The target is the carboxypeptidase regulatory-like domain-containing protein from an Actinomycetes bacterium.

Target sequence: MTKLVGRVTVHGGEKVAETAVVELHNSVGDVVDQVQVDADGRYTYHLAPGSWSLNIWDAHGHRGKAEVELAEGDEKSCDIDLKEPEGGH

Starting nanobody, numbered sequentially from its first residue: QVQLVESGGGLVQAGGSLRLSCAASGRTSSISLMGWFRQAPGKEREFVAAIHRGIDITYYADSVKGRFTISRDNAKNTVYLQMNSLKPEDTAVYYCAALTSAGYYGNPDDYDYWGQGTQVTVSS

Predicted complex (target, then binder):
Amino acid sequence: MTKLVGRVTVHGGEKVAETAVVELHNSVGDVVDQVQVDADGRYTYHLAPGSWSLNIWDAHGHRGKAEVELAEGDEKSCDIDLKEPEGGH
Amino acid sequence: QVQLVESGGGLVQAGGSLRLSCAASGRTSSISLMGWFRQAPGKEREFVAAIHRGIDITYYADSVKGRFTISRDNAKNTVYLQMNSLKPEDTAVYYCAALTSAGYYGNPDDYDYWGQGTQVTVSS
């Protein structure tokens, strides 16, 4: 069993992404979970070892992605700074 | 791999209500979020509402806030749009769409699967 934690921000890390939803995908692309970050922008997943993908977005159109590889017994931190949608300012 | 079928459209008087349904089938496990868009004659397709598949967070266009409610029934793989206080300006073909990758809920180009559409006509 592994642990994946992180913090979601916007504007280059200047602000917490307080409305963000973090979506977990397995290696075949299934959506296996979705969680809303806490008041500090933090999320936690407990996972089997393997390849995982995260999709993240907030209510303001910011978005981000991450891919992580977890080995047995790992505890990894994956912080994500959300970006403006393509074509935004 | 995902099929979407809308139902519930029709003709209604201004001030009335309709409830649209969108049933998803196929590889529904890949769906992140489902949304409704609409297109009136001579206009671009515009965002109406969206809901996450796995969490009760919803989004609405400003033009429909307070009048429309999106909801879901995951046991049926179905999303609903309750449309109240309908106006002639709401007349359009309403499309259900599914987003299966990271994207912005308000951008139709980010949705991977689309239904055939259902006509909603609001008479004055």

Both the structures and the binding outcomes below are computed from models of the target and nanobody together; none were measured.

### Design 1: positions 32 and 110

This design put tyrosine in place of Ser32 (CDR1) and tryptophan in place of Asp110 (CDR3). Ser32 hydrogen-bonded to target Glu23, paired through its backbone with target Gln34 and lay against target Trp57. Asp110 formed a salt bridge with target Arg63. Together the mutations were predicted to be damaging, so the starting nanobody stayed the running best. Neither new side chain could be placed reliably in the model, so its contacts can't explain the result. Losing the charge opposite Arg63 may have contributed.

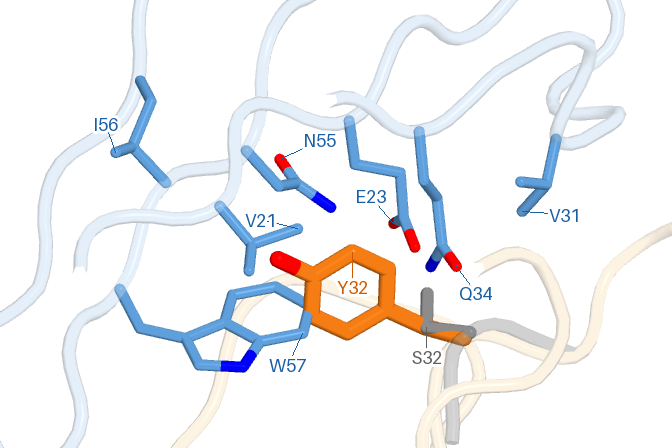
Tyrosine in place of Ser32, laid onto the earlier pose near target Glu23, Gln34 and Trp57; the old side chain is gray, the new one orange and the target's residues blue. In every panel, a dashed line is a polar contact in that particular model; the description keeps to bonds found in a majority of the models.

### Design 2: positions 52, 102 and 110

Three mutations came together: valine in place of His52 (CDR2), glycine in place of Ala102 and asparagine in place of Asp110 (both CDR3). His52 lay against target Val21 and Trp57 and hydrogen-bonded to Trp57. Ala102 touched target Asn55 and Lys65, and Asp110 held its salt bridge to Arg63. The set was predicted to be strongly advantageous and became the running best.

Val52 now lay against Gln34 and Trp57, Gly102 made only slight contact with Asn55, and Asn110 had no steady partner. Binder Tyr59 gained a hydrogen bond to Trp57, but several other contacts disappeared. Nonpolar valine probably suits the face of Trp57, though the contacts don't account for so large a gain, and the three mutations can't be separated.

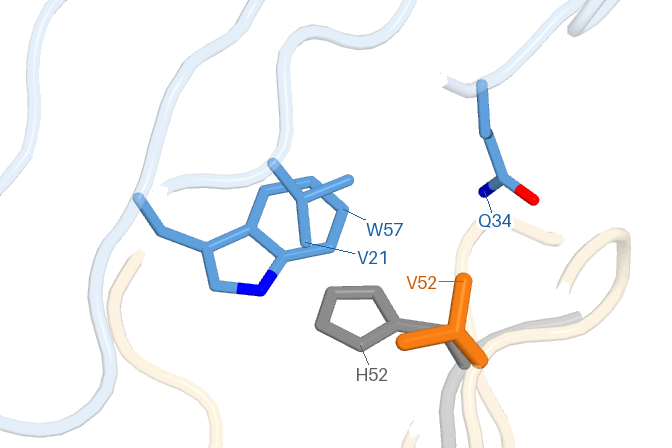
Valine in place of His52, near target Val21, Gln34 and Trp57.

### Design 3: position 31

Here serine stood in place of Ile31 (CDR1), a residue that only grazed target Val31. This single mutation was predicted to be severely damaging, and it was dropped. Ser31 grazed the same target residue, so the contacts don't explain the drop. One possibility is that the nonpolar side chain matters to the nanobody's own loop.

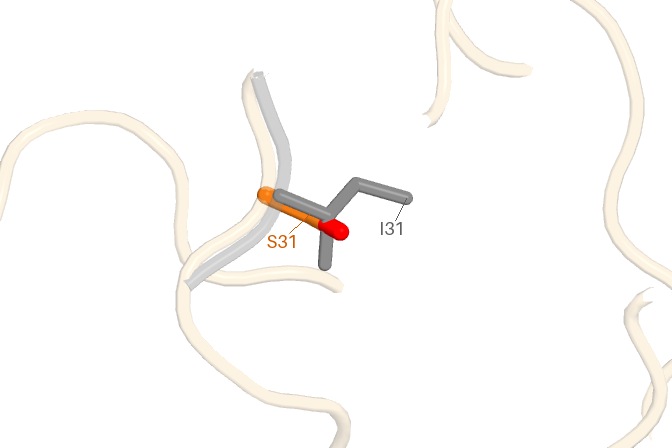
Serine in place of Ile31, with no target residue close enough to be drawn.

### Design 4: position 54

Leucine went in place of Gly54 (CDR2), whose backbone hydrogen-bonded to target Gln34. The result was expected to be a stronger binder, and the mutation was carried forward. Leu54 kept the backbone bond and added contact with target Asp33 and Gln34. Glycine has no side chain to offer, so the added nonpolar surface is the likely reason.

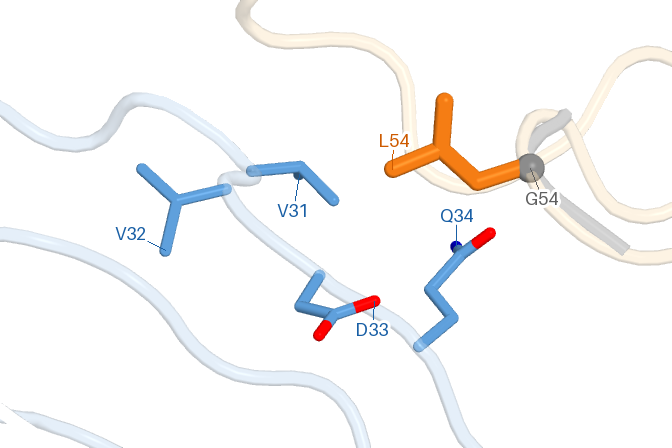
Leucine in place of Gly54, near target Val31, Val32, Asp33 and Gln34.

### Design 5: positions 29 and 104

This pair was asparagine in place of Ser29 (CDR1) and lysine in place of Tyr104 (CDR3). Ser29 hydrogen-bonded to target Asp30, lay against it, and paired backbone to backbone with target Val31. Tyr104 rested on target Gly61. The pair was predicted to be tolerated, with essentially no change, so the running best was kept.

Asn29 retained only the backbone pairing. Lys104 reached target Arg63 and His89, hydrogen-bonding to the backbone of His89, while binder Ser101 and Gly102 each gained a hydrogen bond to Asn55. Losses at one end may have cancelled gains at the other.

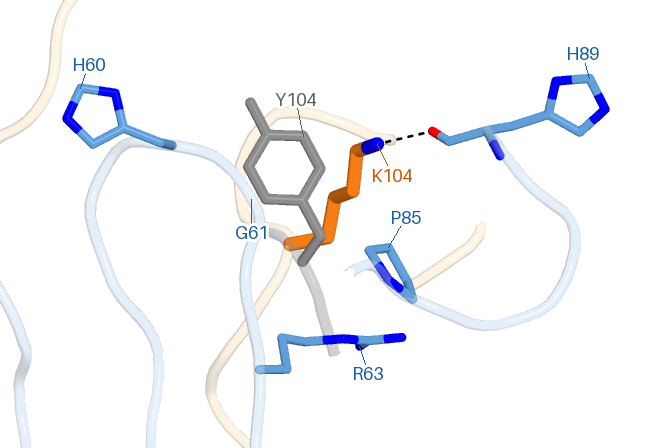
Lysine in place of Tyr104, near target Gly61, Arg63, Pro85 and His89.

### Design 6: positions 32, 53 and 105

The mutations were isoleucine in place of Ser32, tyrosine in place of Arg53 (CDR2) and leucine in place of Tyr105 (CDR3). Ser32 hydrogen-bonded to Glu23 and, through its backbone, to Gln34. The Arg53 side chain bonded to the backbone of target Val31. Tyr105 lay against Trp57 and Ala59 and bonded to the backbone of Ala59. This was expected to be a much weaker binder and was rejected.

Ile32 touched Glu23 and Trp57 but could not hydrogen-bond through its side chain. Tyr53 only grazed Gln34, and Leu105 lost contact with Trp57. The loss of polar side-chain bonds is a plausible cause, but no single mutation can be blamed.

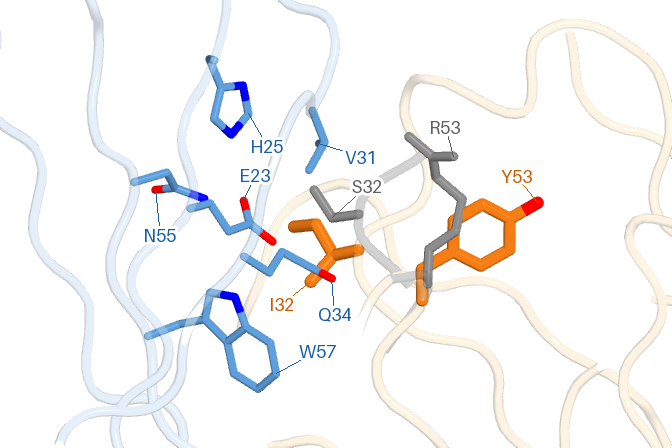
Isoleucine in place of Ser32 and tyrosine in place of Arg53, near target Glu23, Val31, Gln34 and Trp57.

### Design 7: positions 55 and 101

Valine replaced Ile55 (CDR2) and alanine replaced Ser101 (CDR3). Ile55 lay against target Val21, Gln34 and Val35, while Ser101 made slight contact with Asn55 and Lys65. The pair was predicted to be advantageous and became the new running best.

Val55 touched only Gln34, and Ala101 grazed Glu23 and Asn55. Elsewhere, Ser32 gained a side-chain bond to Gln34, Arg53 a backbone bond to Gln34, and Gly102 a backbone bond to Glu23. Smaller side chains may have allowed these bonds, though the two mutations weren't tested apart.

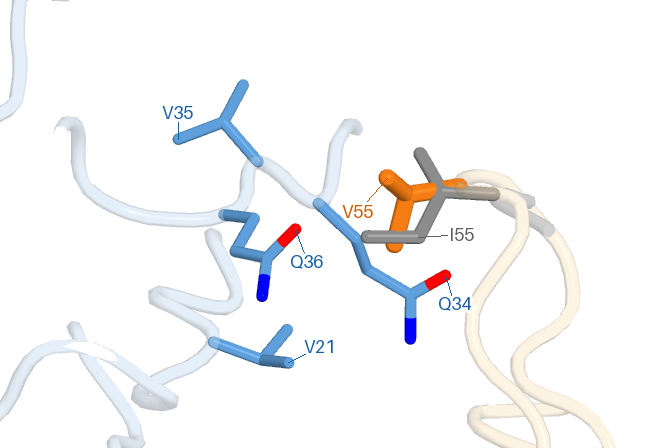
Valine in place of Ile55, near target Val21, Gln34, Val35 and Gln36.

### Design 8: position 55

Asparagine was tried in place of Val55, which lay against Gln34. Alone, it was predicted to be severely damaging, and Val55 stayed. Asn55 did hydrogen-bond to the backbone of Gln34, but the three bonds gained in the previous design, from Ser32, Arg53 and Gly102, all vanished. A polar side chain seems a poor substitute for a nonpolar one here.

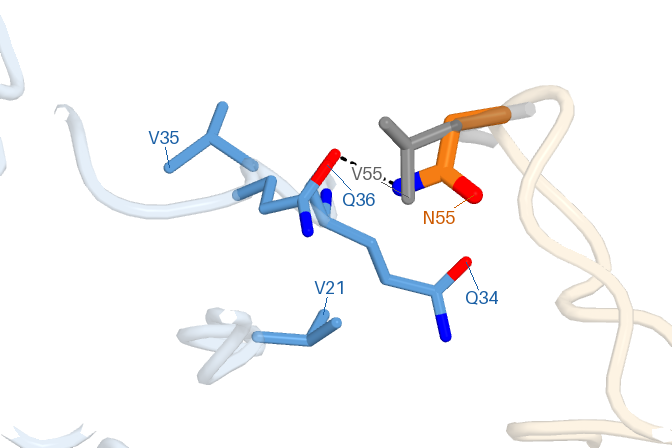
Asparagine in place of Val55, near target Val21, Gln34, Val35 and Gln36.

### Design 9: positions 30, 52 and 54

This design carried tyrosine in place of Ser30 (CDR1), asparagine in place of Val52 and aspartate in place of Leu54. Ser30 grazed target Gly29, Asp30 and Val31. Val52 lay against Gln34 and Trp57. Leu54 covered Val31, Asp33 and Gln34 and kept its backbone bond to Gln34. The outcome was a much weaker predicted binder, and none of the three was kept.

The nanobody settled in a different pose, with Asn52 bonded to the backbone of target Glu67, Asp54 to the backbone of Lys65, and Tyr30 grazing Lys65. In the old pose, Asp54 would have brought negative charge near Asp33, which may have disfavored it.

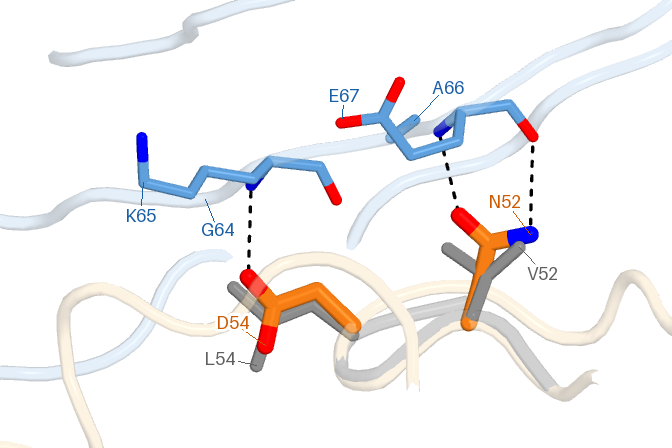
Aspartate in place of Leu54 and asparagine in place of Val52, with the old binder laid onto the new pose near target Lys65 and Glu67.

### Design 10: positions 33, 53 and 101

Phenylalanine replaced Leu33 (CDR1), tyrosine replaced Arg53 and isoleucine replaced Ala101. Leu33 grazed Trp57, and Ala101 grazed Glu23 and Asn55. Arg53 bonded to the backbone of Val31 through its side chain and to Gln34 through its backbone. The trio was predicted to be severely damaging and was dropped.

Phe33 did settle against Trp57, but Tyr53 kept only the backbone bond and Ile101 had no steady contact. Gly102 also lost its backbone bonds to Glu23 and Asn55. Losing the arginine's side-chain bond may have mattered, though the mutations are not separable.

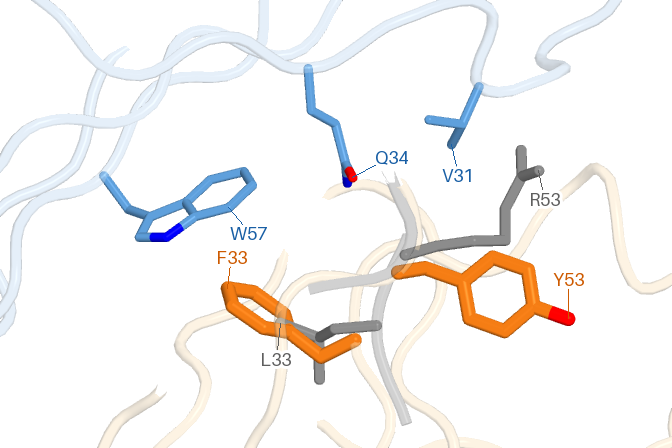
Tyrosine in place of Arg53 and phenylalanine in place of Leu33, near target Val31, Gln34 and Trp57.

### Design 11: positions 101 and 103

Asparagine took the place of Ala101 and tryptophan that of Gly103 (CDR3). Both old residues made slight contacts, Ala101 with Glu23 and Asn55, Gly103 with Trp57 and Arg63. This was expected to be a weaker binder, and the running best stood. Trp103 lay against Arg63 and Pro85, but Tyr104 lost its place on Arg63 and Ser32 its bond to Gln34. The bulky tryptophan may have crowded its neighbor.

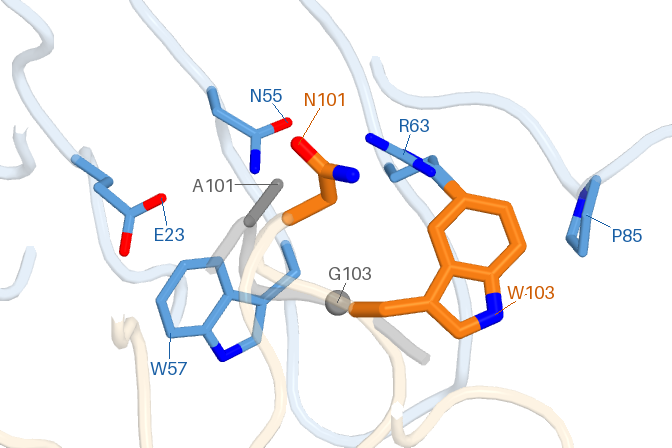
Tryptophan in place of Gly103 and asparagine in place of Ala101, near target Asn55, Trp57, Arg63 and Pro85.

### Design 12: positions 29, 59 and 102

The mutations were leucine in place of Ser29, phenylalanine in place of Tyr59 (CDR2) and arginine in place of Gly102. Ser29 bonded to Asp30 and Val31, Tyr59 bonded to Trp57 and lay against Ala59, and Gly102 made backbone bonds to Glu23 and Asn55. Together they were predicted to be damaging and were not adopted.

Leu29 and Phe59 kept nonpolar contact but lost their side-chain hydrogen bonds. Arg102 sat close to target Arg63 and Lys65, where like charges probably repelled.

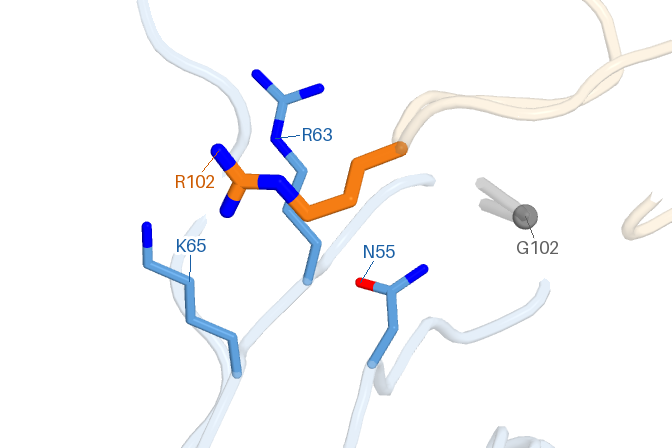
Arginine in place of Gly102, with the old binder laid onto the new pose near target Asn55, Arg63 and Lys65.

### Design 13: positions 57 and 105

Leucine replaced Ile57 (CDR2), which lay against target Gln36, and histidine replaced Tyr105, which lay against Trp57. The prediction was a weaker binder, so both original residues stayed. Leu57 only grazed Val21 and Gln36, His105 only grazed Ala59, and Val52 lost its contacts with Gln34 and Trp57. Histidine's smaller, more polar ring may suit Trp57 less well.

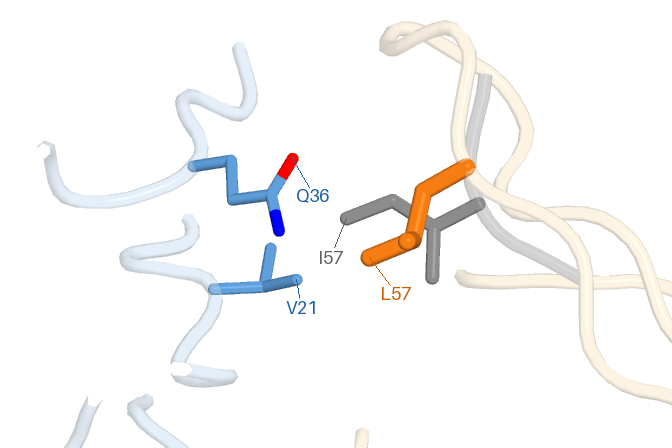
Leucine in place of Ile57, near target Val21 and Gln36.

### Design 14: positions 33, 57 and 59

This design combined glutamate in place of Leu33, phenylalanine in place of Ile57 and glycine in place of Tyr59. Leu33 grazed Trp57, Ile57 lay against Gln36, and Tyr59 bonded to Trp57 and covered Ala59. It was predicted to be damaging and was set aside. Phe57 reached Val21, Trp57 and Ala59, but Gly59 touched nothing steadily. Phe57 may not have made up for the missing tyrosine.

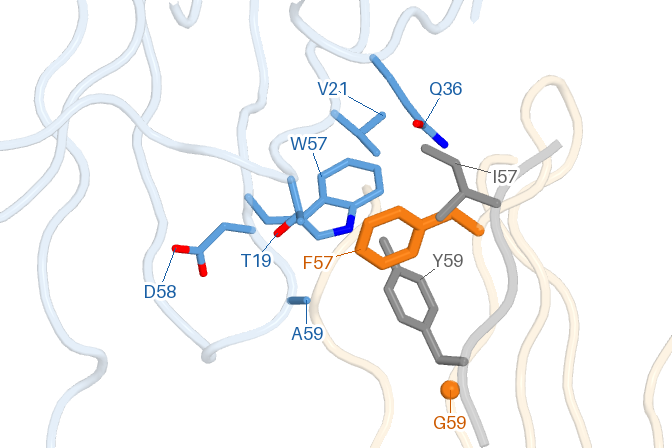
Phenylalanine in place of Ile57 and glycine in place of Tyr59, near target Val21, Gln36, Trp57 and Ala59.

### Design 15: position 53

Glutamine alone replaced Arg53, with its side-chain bond to the backbone of Val31 and backbone bond to Gln34. It was expected to be a weaker binder, and Arg53 was retained. Gln53 kept only the backbone bond, and Gly102 lost its bonds to Glu23 and Asn55. The shorter, uncharged side chain probably cannot replace arginine's contact.

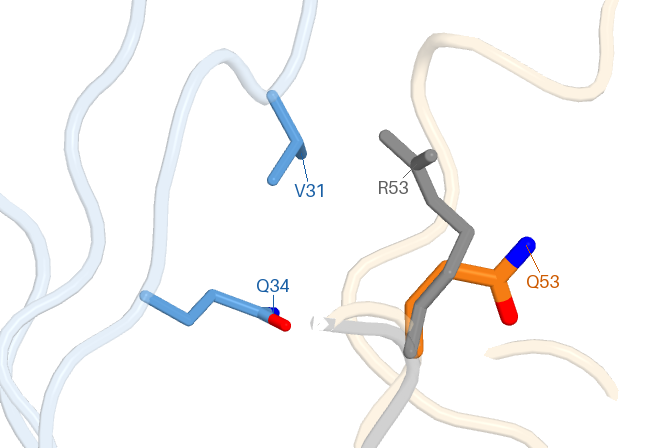
Glutamine in place of Arg53, near target Val31 and Gln34.

### Design 16: position 54

Phenylalanine was tested alone in place of Leu54, which lay against Val31, Asp33 and Gln34. The mutation was predicted to be damaging, leaving leucine in place. Phe54 kept those contacts and added Val32, yet Arg53 lost its bond to Val31 and Val55 its contact with Gln34. The larger ring may have disturbed its neighbors.

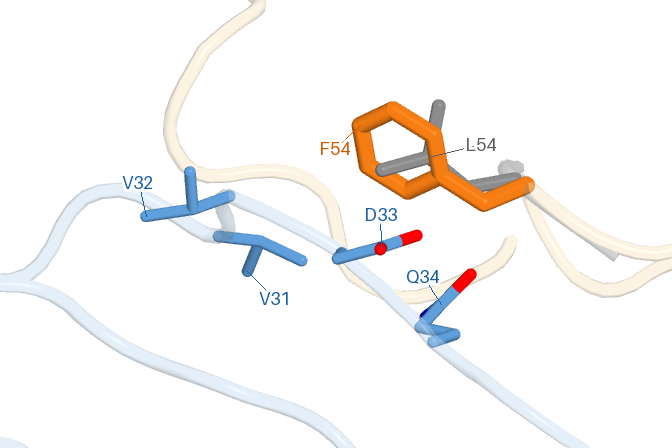
Phenylalanine in place of Leu54, near target Val31, Val32, Asp33 and Gln34.

### Design 17: positions 29, 33 and 102

Glutamate replaced Ser29, phenylalanine replaced Leu33 and aspartate replaced Gly102. Ser29 bonded to Asp30, Leu33 grazed Trp57, and Gly102 made backbone bonds to Glu23 and Asn55. A weaker binder was predicted, and the running best held. Asp102 formed a salt bridge with Lys65 and Phe33 lay against Trp57, but Glu29 sat beside Asp30, where two negative charges likely repelled.

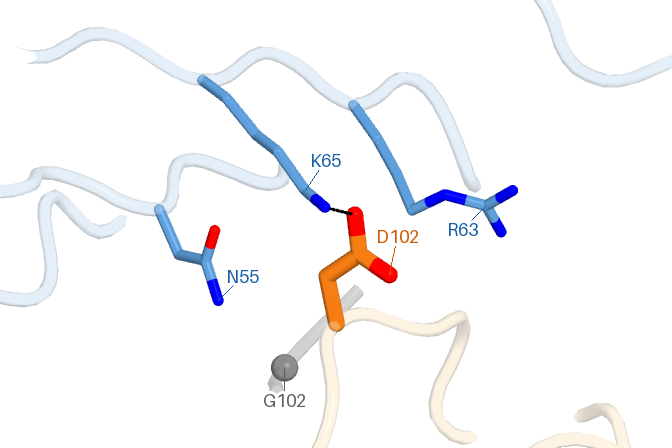
Aspartate in place of Gly102, with the old binder laid onto the new pose near target Asn55, Arg63 and Lys65.

### Design 18: positions 32 and 53

Alanine replaced Ser32, which bonded to Glu23 and Gln34, and tryptophan replaced Arg53, which bonded to Val31 and Gln34. The pair was predicted to be damaging and was not kept. Both positions retained their backbone bonds to Gln34 but lost their side-chain bonds, which neither nonpolar alanine nor bulky tryptophan restored.

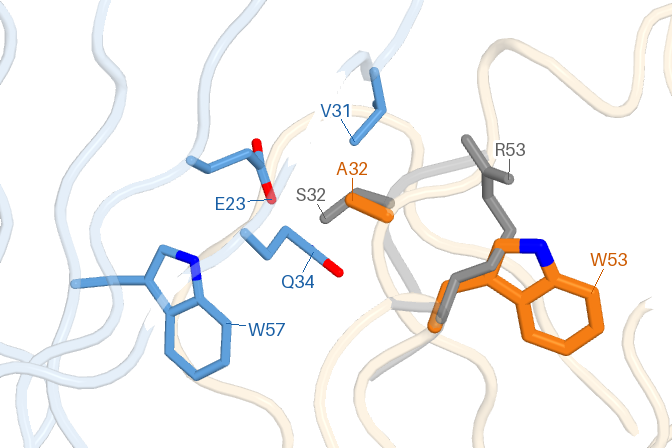
Alanine in place of Ser32 and tryptophan in place of Arg53, near target Glu23, Val31, Gln34 and Trp57.

### The overall best

The best was Design 7, predicted to be a far stronger binder than the start. It carries Val52, Leu54, Val55, Ala101, Gly102 and Asn110.

Final sequence: QVQLVESGGGLVQAGGSLRLSCAASGRTSSISLMGWFRQAPGKEREFVAAIVRLVDITYYADSVKGRFTISRDNAKNTVYLQMNSLKPEDTAVYYCAALTAGGYYGNPDNYDYWGQGTQVTVSS

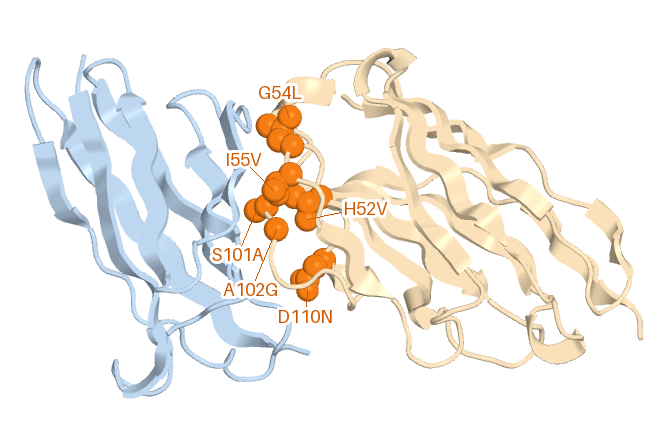
The whole final complex, with the target pale blue, the binder pale orange and the side chains that differ from the start shown as orange spheres.

### What this target wants from a binder

The predictions favor a CDR2 that is mostly nonpolar against the target's Gln34 and Trp57. Leucine at 54 has the firmest support: it beat glycine and phenylalanine in single-mutation tests. Valine at 55 clearly beat asparagine, while its edge over isoleucine came alongside another mutation, as did valine's over histidine at 52. Arg53 is worth keeping for its bond to Val31: glutamine failed alone, and tyrosine and tryptophan failed in combinations.

In CDR1, a small polar residue is favored at 32, facing Glu23 and Gln34, and Ser29 suits Asp30, where an acid looks unwise. Ile31 should stay, though the contacts don't say why. Tyr59 and Tyr105 appear to serve Trp57 and Ala59 well, and Ile57 suits Gln36, but their replacements were only tested in groups.

In CDR3, compact residues at 101 to 103 are favored, with the same caveat, and positive charge near Arg63 and Lys65 is best avoided at 102. The original salt bridge from Asp110 to Arg63 seems dispensable, since the best design lacks it.